Reading a minibinder interface, mutant by mutant

The target is a phosphate ABC transporter substrate-binding protein from Gammaproteobacteria, or possibly one domain of it. The site is a helical stretch with exposed hydrophobic side chains, bordered by loops that carry positive charge.

Target sequence: MIRELKTLLLLSVMLSSFSPLAMAEGYSVIVHPSNSAEFDKGTVERIFLSKEKTFTNGQPAVPIEIQQPSTHRDYFQETIIRKTDSQVRSYWAMLMFSGKGTPPKEVASEAEVLELISKNPNTLGYIPSDMVTANVKVVLSF

The starting design is a 92-residue minibinder: SEEEALSALERAVKDGSSDSLKELVDKIKKAAAENGGEEEVDKIINDVIKNFGFDDEESAANLADFDDDDKEIIADFAIKLAQRVMKALDAQ

Here is the predicted structure of the unmutated complex.
């Protein structure tokens, strides 16, 4: 009975120790290392939807999107943009018809997002957190 | 008047009187047809439907699912579409 209690306690401790390493947030919003602006989910959403055209520091904001099909883009759209892919397409259709904006520049891969952002101070994008390098700055996890 | 009609359309979009973007576009098309505009209005509407992907159920977003900021964008789209339709009707 005492041995079984110690075993259950050790298992409980081990399970608790693993939870922090699960890294619940699988994606990172990244900017150039020189970008001093402040970010939250709402700011990222508004920039990607062309509802805001500058960072909080007043510099121009250039969002970089990933081409469809992409499960990473789908997750970003659900979590940050809070729109289905159909709603995103309709949103941009309406803005382009009205002459009020165009969708973000699209790139084919997360590696391309990294390269553009590491070289261009005004850009932001998102990648899986395990792809982050020292050449970019993480401003939000989701 | 045109200004009064456009203001009423803007209010209808913002108060949620249309259930989807497809339904909103269809209402504008029906209103234009009732005023005798057919061929040129149909061309404008079909170009919008084809070019912007409003031609199936998956592309027809529910207006109730958009937030208040998005409803202003939807209203502006509806106004500009209606103005383009009315301009085409005047050219006949």
């Amino acid at each position: 009975m005492i041995r079984e209690l110690k075993t259950l306690l050790l298992l409980s401790v081990m399970l608790s120790s693993f939870s922090p390493l699960a890294m619940a947030e699988g994606y990172s919003v990244i900017v150039h290392p020189s970008n001093s602006a402040e970010f939250d989910k709402g700011t990222v959403e508004r920039i990607f939807l062309s509802k805001e055209k500058t960072f909080t520091n007043g510099q121009p904001a250039v969002p970089i999107e990933i081409q469809q099909p992409s499960t990473h883009r789908d997750y970003f759209q659900e979590t940050i943009i809070r729109k289905t892919d159909s709603q995103v397409r309709s949103y941009w259709a309406m803005l382009m018809f009205s002459g009020k904006g165009t969708p973000p520049k699209e790139v084919a891969s997360e590696a391309e997002v990294l390269e553009l952002i590491s070289k261009n101070p005004n850009t932001l994008g998102y990648i899986p957190s395990d792809m982050v390098t020292a050449n970019v700055k993480v401003v939000l996890s989701f | 008047s045109e200004e009064e009609a456009l203001s009423a359309l803007e209010r209808a979009v913002k108060d949620g009187s249309s259930d989807s973007l497809k339904e909103l576009v269809d209402k504008i098309k029906k209103a234009a047809a009732e005023n005798g505009g057919e061929e040129e209005v149909d061309k404008i509407i079909n170009d919008v439907i084809k070019n912007f992907g409003f031609d199936d159920e998956e592309s027809a977003a529910n207006l109730a699912d958009f937030d208040d900021d998005d409803k202003e964008i939807i209203a502006d789209f509806a106004i500009k579409l209606a103005q383009r339709v009315m301009k085409a009707l005047d050219a006949q």

Every structure and binding outcome here comes from computation, and none has been measured.

At the start, the binder's fifth helix lays I73, I74, F77 and L81 across target residues Y91, M94, L95 and F97. Binder V48, F52 and F54 add hydrophobic contacts, while its D67, D70 and D76 pair with the target's R82, K51, K83 and K100. All mutations are in the binder, and each mutant is built on the best design so far.

Q: Is the binder predicted to be weaker or stronger with F52Y?

A: Neither. Loop residue F52 rests against target A93, M96 and F97, and tyrosine keeps the same partners, so the added hydroxyl seems to be tolerated. A backbone hydrogen bond from binder S59 to target S90 disappears at no evident cost. The starting design stays.

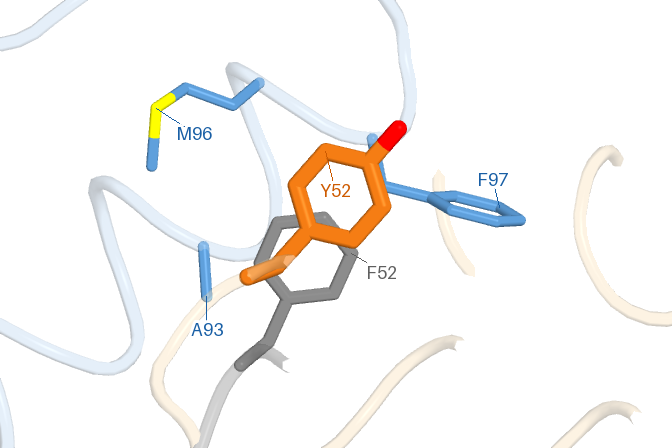
F52Y beside target A93, M96 and F97, with the old side chain in gray, the new one in orange and target residues in blue. Only one of the repeated predictions is pictured each time, with dashes for its possible hydrogen bonds; the discussion ignores those that don't recur across predictions.

Q: Compare I44M/N62W with the best design so far: which is predicted to bind more tightly?

A: The best design so far. I44, in helix 3, has no steady contact with the target, and N62, in helix 4, only grazes target Q87. The mutant cannot be placed on the target with confidence, and either change could be responsible.

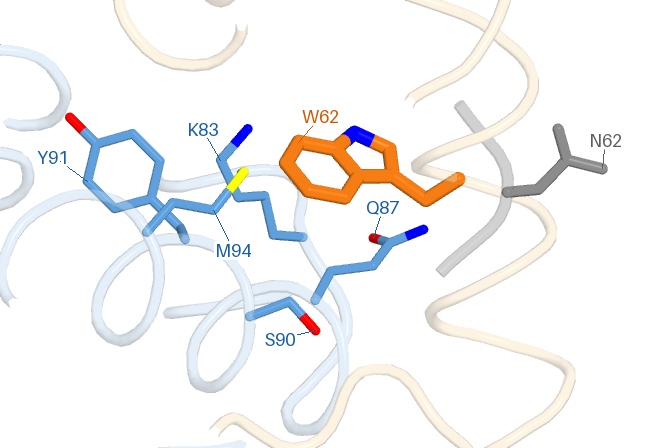
N62W with target K83, Q87, S90, Y91 and M94.

Q: Is F66L/F77Y likely to make the binder stickier?

A: No, it is predicted to be less sticky. Loop residue F66 lies against target K83 and Q87, and F77 against M94 and F97. The mutant has no reliable pose. Losing one ring or putting a polar hydroxyl on the other could each disturb the packing.

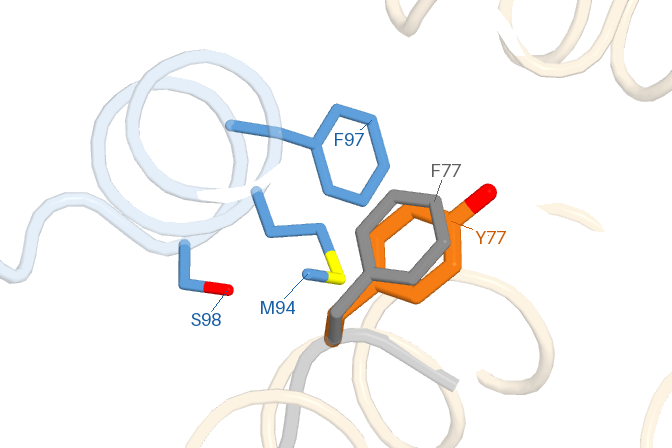
F77Y with target M94, F97 and S98.

Q: Weaker or stronger in the model: the binder with D65L?

A: Weaker. Loop residue D65 just brushes target Q87, while leucine settles against it, and the S59 bond to target S90 is lost. The added contact brings no benefit, perhaps because a polar glutamine offers leucine little hydrophobic surface.

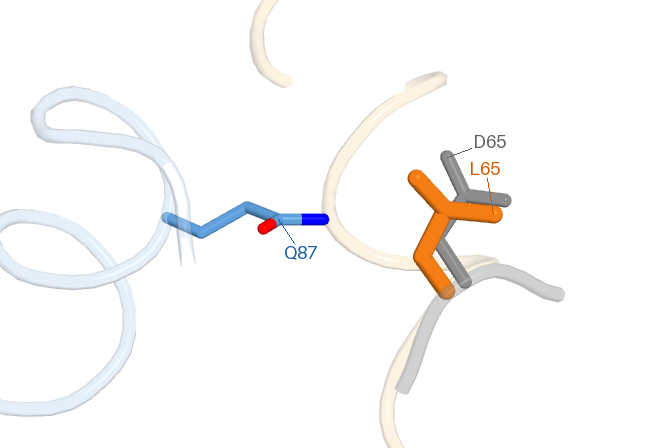
D65L beside target Q87.

Q: Which is expected to hold the target more tightly, D76S or the best design so far?

A: The best design so far. D76, in helix 5, hydrogen-bonds to target S98 and forms a salt bridge with K100. Serine, shorter and uncharged, hardly reaches either. Binder F77 gains a backbone hydrogen bond to S98 and K80 meets target F97, but F66 leaves target K83 and the S59 bond goes. The missing charge pair is the likeliest cost.

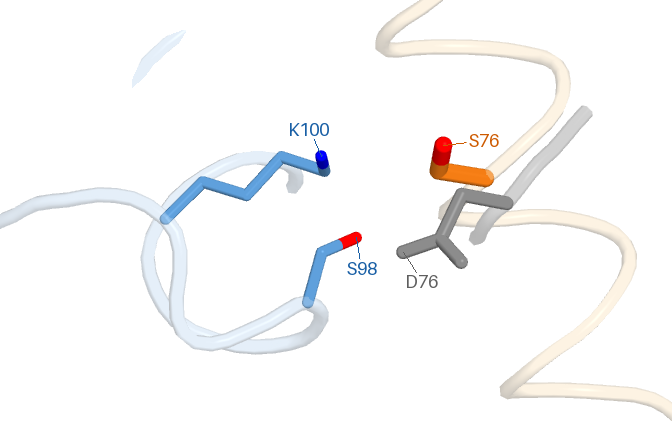
D76S with target S98 and K100, the old binder laid onto the new pose.

Q: Should A60T/F77Y make the binder stickier?

A: No, the prediction is less sticky, with an uncertain pose. A60, in helix 4, makes no lasting target contact, whereas F77 sits against M94 and F97. Both mutants containing F77Y fare worse, which casts suspicion on the hydroxyl, though neither tests it alone.

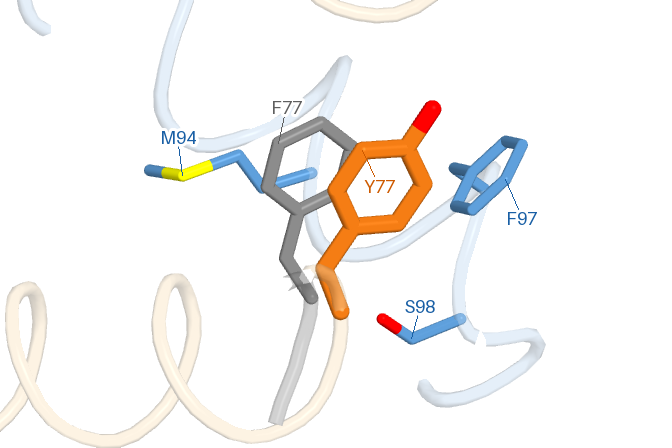
F77Y with target M94, F97 and S98, the mutant laid onto the earlier design's pose.

Q: Does D69M come out weaker or stronger?

A: Weaker, in the prediction. Loop residue D69 makes only glancing contact with target K51, yet with methionine the binder has no dependable placement. So light a contact explains little, although negative charge may help near this lysine even without a salt bridge.

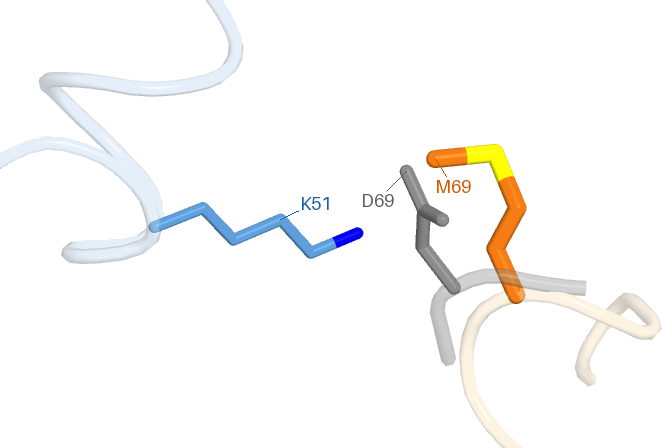
D69M near target K51.

Q: Between L81E and the best design so far, which is the tighter predicted binder?

A: The best design so far, by a wide margin. L81, in helix 5, presses against the ring of target F97, and with glutamate no convincing pose emerges. Burying a carboxylate against that ring would strip away its water without supplying a partner charge, a plausible reason for the drop.

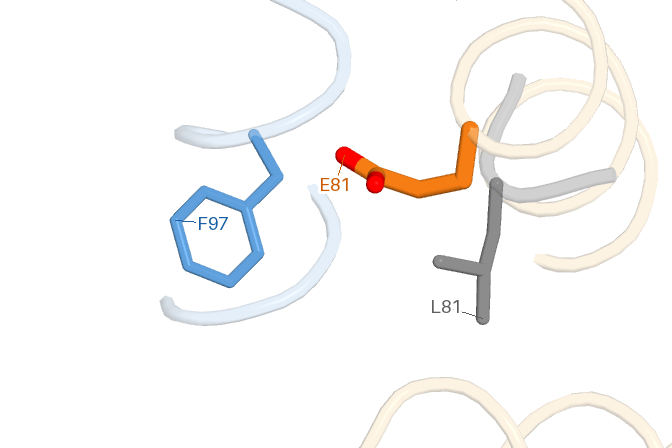
L81E beside target F97.

Q: Is F77S likely to improve the binder's grip?

A: No, the predicted grip is far weaker. F77 spans target M94 and F97, and the serine mutant cannot be positioned reliably. A small polar side chain presumably leaves a gap in the middle of the hydrophobic contact.

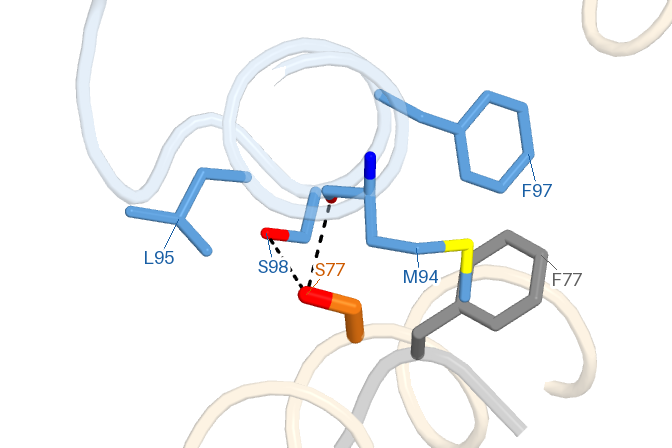
F77S with target M94, L95, F97 and S98.

Q: Weaker or stronger, as modelled: the binder with L81D?

A: Much weaker. Aspartate replaces the leucine that touches target F97, and the pose is again uncertain. It is also poor at forming helices, but the similar result with helix-friendly glutamate points to charge in a hydrophobic spot as the shared problem.

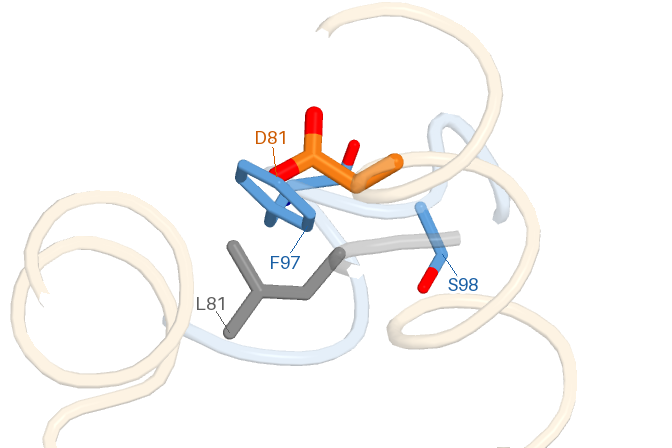
L81D with target F97 and S98, the mutant laid onto the earlier design's pose.

Q: Set D70G/F77L against the best design so far: which should bind more tightly?

A: The best design so far is predicted to, by a long way. Loop residue D70 forms salt bridges with target K51 and K83, which glycine cannot do, and leucine removes the ring that meets M94 and F97. No trustworthy pose remains, and this pair alone cannot tell us which loss matters more.

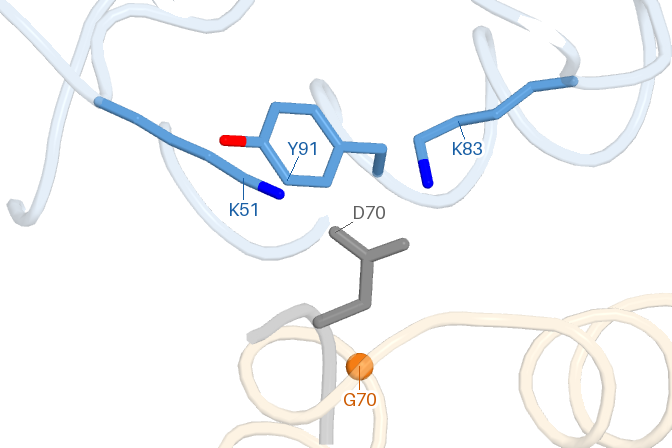
D70G with target K51, K83 and Y91.

Q: Is L21V/F77V likely to make the binder stickier?

A: No, it is predicted to be far less sticky, with no clear placement. L21, in helix 2, has no steady target contact in this design. Valine at 77 is hydrophobic but probably too short to span target M94 and F97, though L21V may contribute by disturbing the binder's own packing.

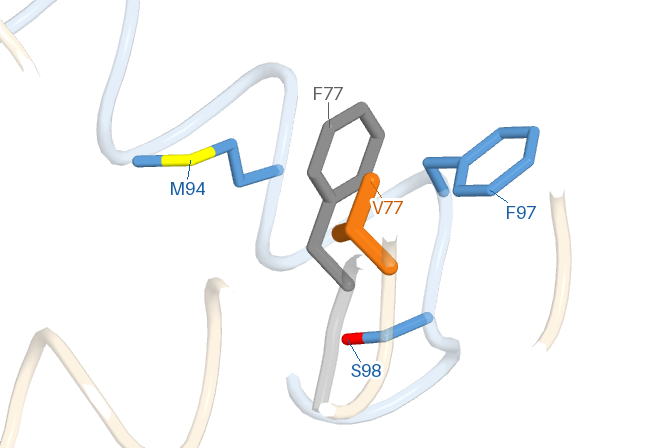
F77V with target M94, F97 and S98.

Q: Is predicted binding weaker or stronger with F54Y/D65E?

A: Weaker. Loop residue F54 lies against target S90, A93 and M94, whereas tyrosine only skims S90 and A93. Glutamate at 65 grazes Q87 just as aspartate does. The S59 bond and the salt bridge from binder D67 to target R82 both go. The interface looks looser, but the effect cannot be assigned to either mutation.

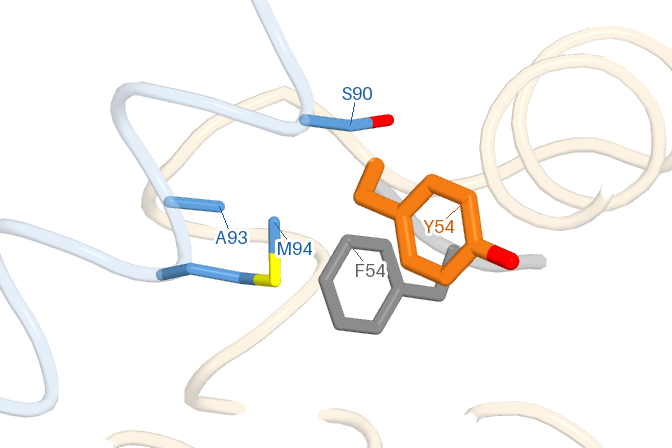
F54Y with target S90, A93 and M94.

Q: Compare F77L with the best design so far: which binds more tightly in the model?

A: The best design so far, and the gap is large. With leucine in place of the ring against target M94 and F97, the pose becomes unreliable. F77L alone could therefore account for the D70G/F77L result, leaving the effect of D70G unknown. Hydrophobicity seems insufficient at 77, where phenylalanine's size and flat shape probably matter.

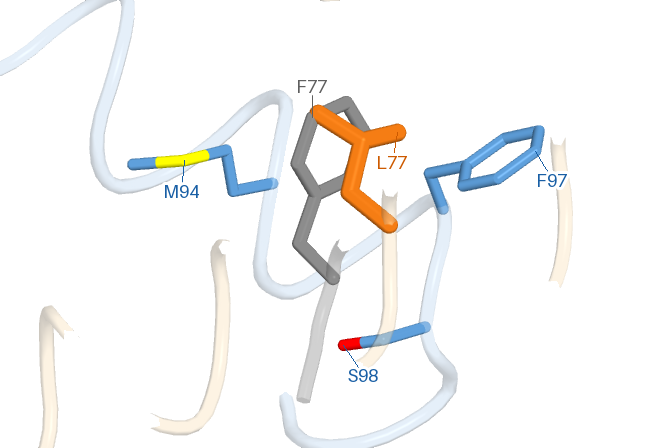
F77L with target M94, F97 and S98.

Q: Is V48T/F54S likely to make the binder stickier?

A: Yes, it is predicted to be stickier, and it becomes the best design so far. V48, in helix 3, touches target F97, and F54 touches S90, A93 and M94, but neither polar replacement keeps a steady contact. The pose shifts: binder F52 leaves target M96 and F97, the S59 bond goes, and D67 gains a salt bridge with target K83. Giving up these hydrophobic contacts may let the binder settle into a better orientation, though neither mutation can take the credit alone.

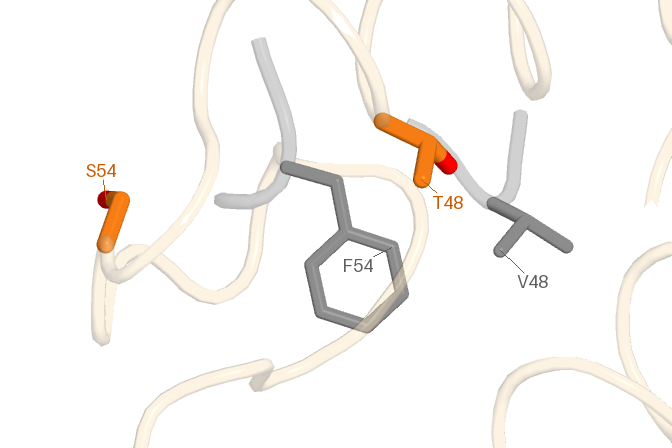
F54S and V48T, with the old binder laid onto the new pose and no target residue close enough to draw.

Q: Weaker or stronger in the prediction: the V48T/F54S binder with N62W added?

A: Much stronger, and N62W is carried forward. Neither asparagine nor tryptophan at this helix 4 position touches the target steadily, so direct contacts do not explain the gain. The large ring might stabilize the binder's own structure. N62W was part of a weaker mutant earlier, but that one had I44M and lacked V48T/F54S, so context may matter.

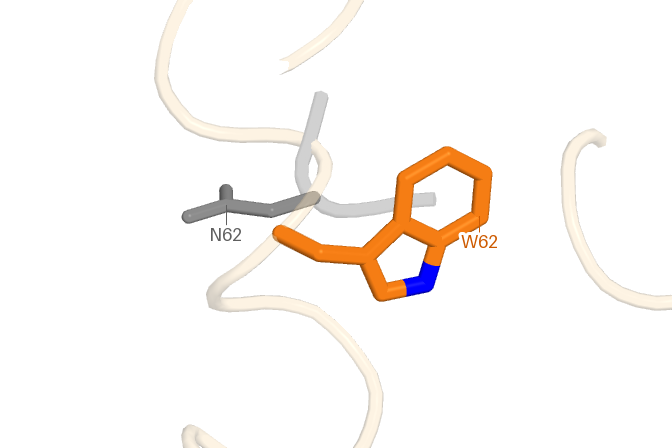
N62W, with no target residue close enough to draw.

Q: Which is the tighter predicted binder, the best design so far or the same design with R84M?

A: The best design so far, by a lot. R84, in helix 5, lies against target F97, and so does methionine. Elsewhere, W62 gains contact with target Q87 and binder K80 moves away from the like charge of target K100. However, the best design so far also has L6 against F97 and a backbone hydrogen bond from S18 to target S90, and the mutant loses both. Arginine may help hold these parts of the binder in place.

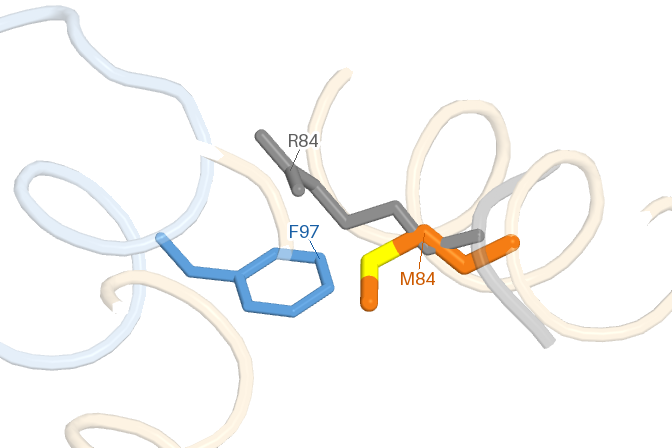
R84M beside target F97.

Q: Is R84Y likely to make the binder stickier?

A: No, it is predicted to be far less sticky. Tyrosine also keeps the contact with target F97, and binder K80 joins it there, but L6 again leaves F97 and S18 loses its hydrogen bonding to target S90. Both replacements suggest that touching F97 is not enough. Arginine's positive charge, which can interact favorably with an aromatic ring, or its long reach may be what counts.

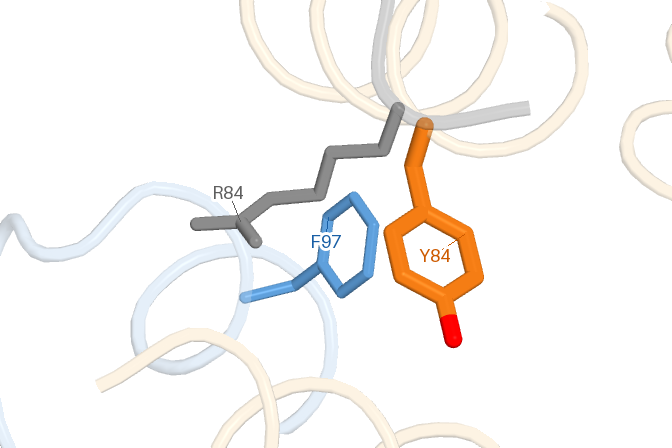
R84Y beside target F97.

The best design overall is V48T/F54S/N62W, which is predicted to bind far better than the start and has a confidently modelled interface.

Final sequence: SEEEALSALERAVKDGSSDSLKELVDKIKKAAAENGGEEEVDKIINDTIKNFGSDDEESAAWLADFDDDDKEIIADFAIKLAQRVMKALDAQ

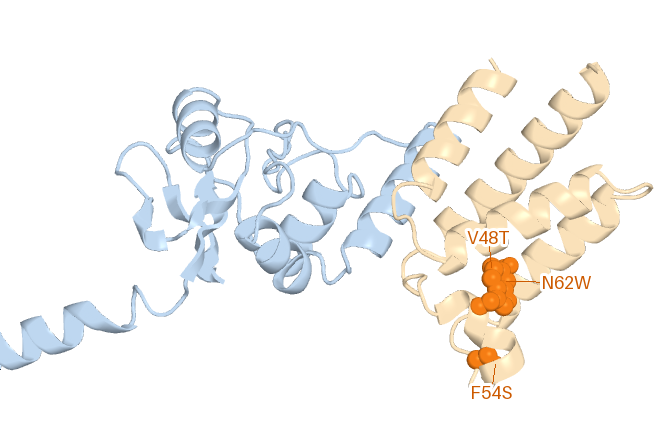
The whole final complex, with the target in pale blue, the binder in pale orange and side chains that differ from the start as orange spheres.

So what does this target want? The predictions favor a close hydrophobic fit around its M94 and F97. On the binder, that means phenylalanine at 77, leucine at 81 and arginine at 84, with I73 and I74 extending the contact across target Y91, L95 and M94. In the final pose, binder A5, L6 and L9 also gather around F97, L21 and F66 meet M94, and G16, S18 and D65 hydrogen-bond to target R89, S90 and Q87, respectively.

Around that patch, the predictions favor acidic side chains facing the target's lysines: D76 for K100, D70 for K51 and K83, and D67 for K83. Of these, only D76 is tested alone. Away from direct contact, they favor T48 and S54 as a pair, with tryptophan at 62 added to them.

The changes to avoid, on these predictions, are smaller side chains at 77 (and possibly tyrosine), acids at 81, serine at 76, methionine or tyrosine at 84, and hydrophobic replacements such as D65L and D69M in the acidic loop.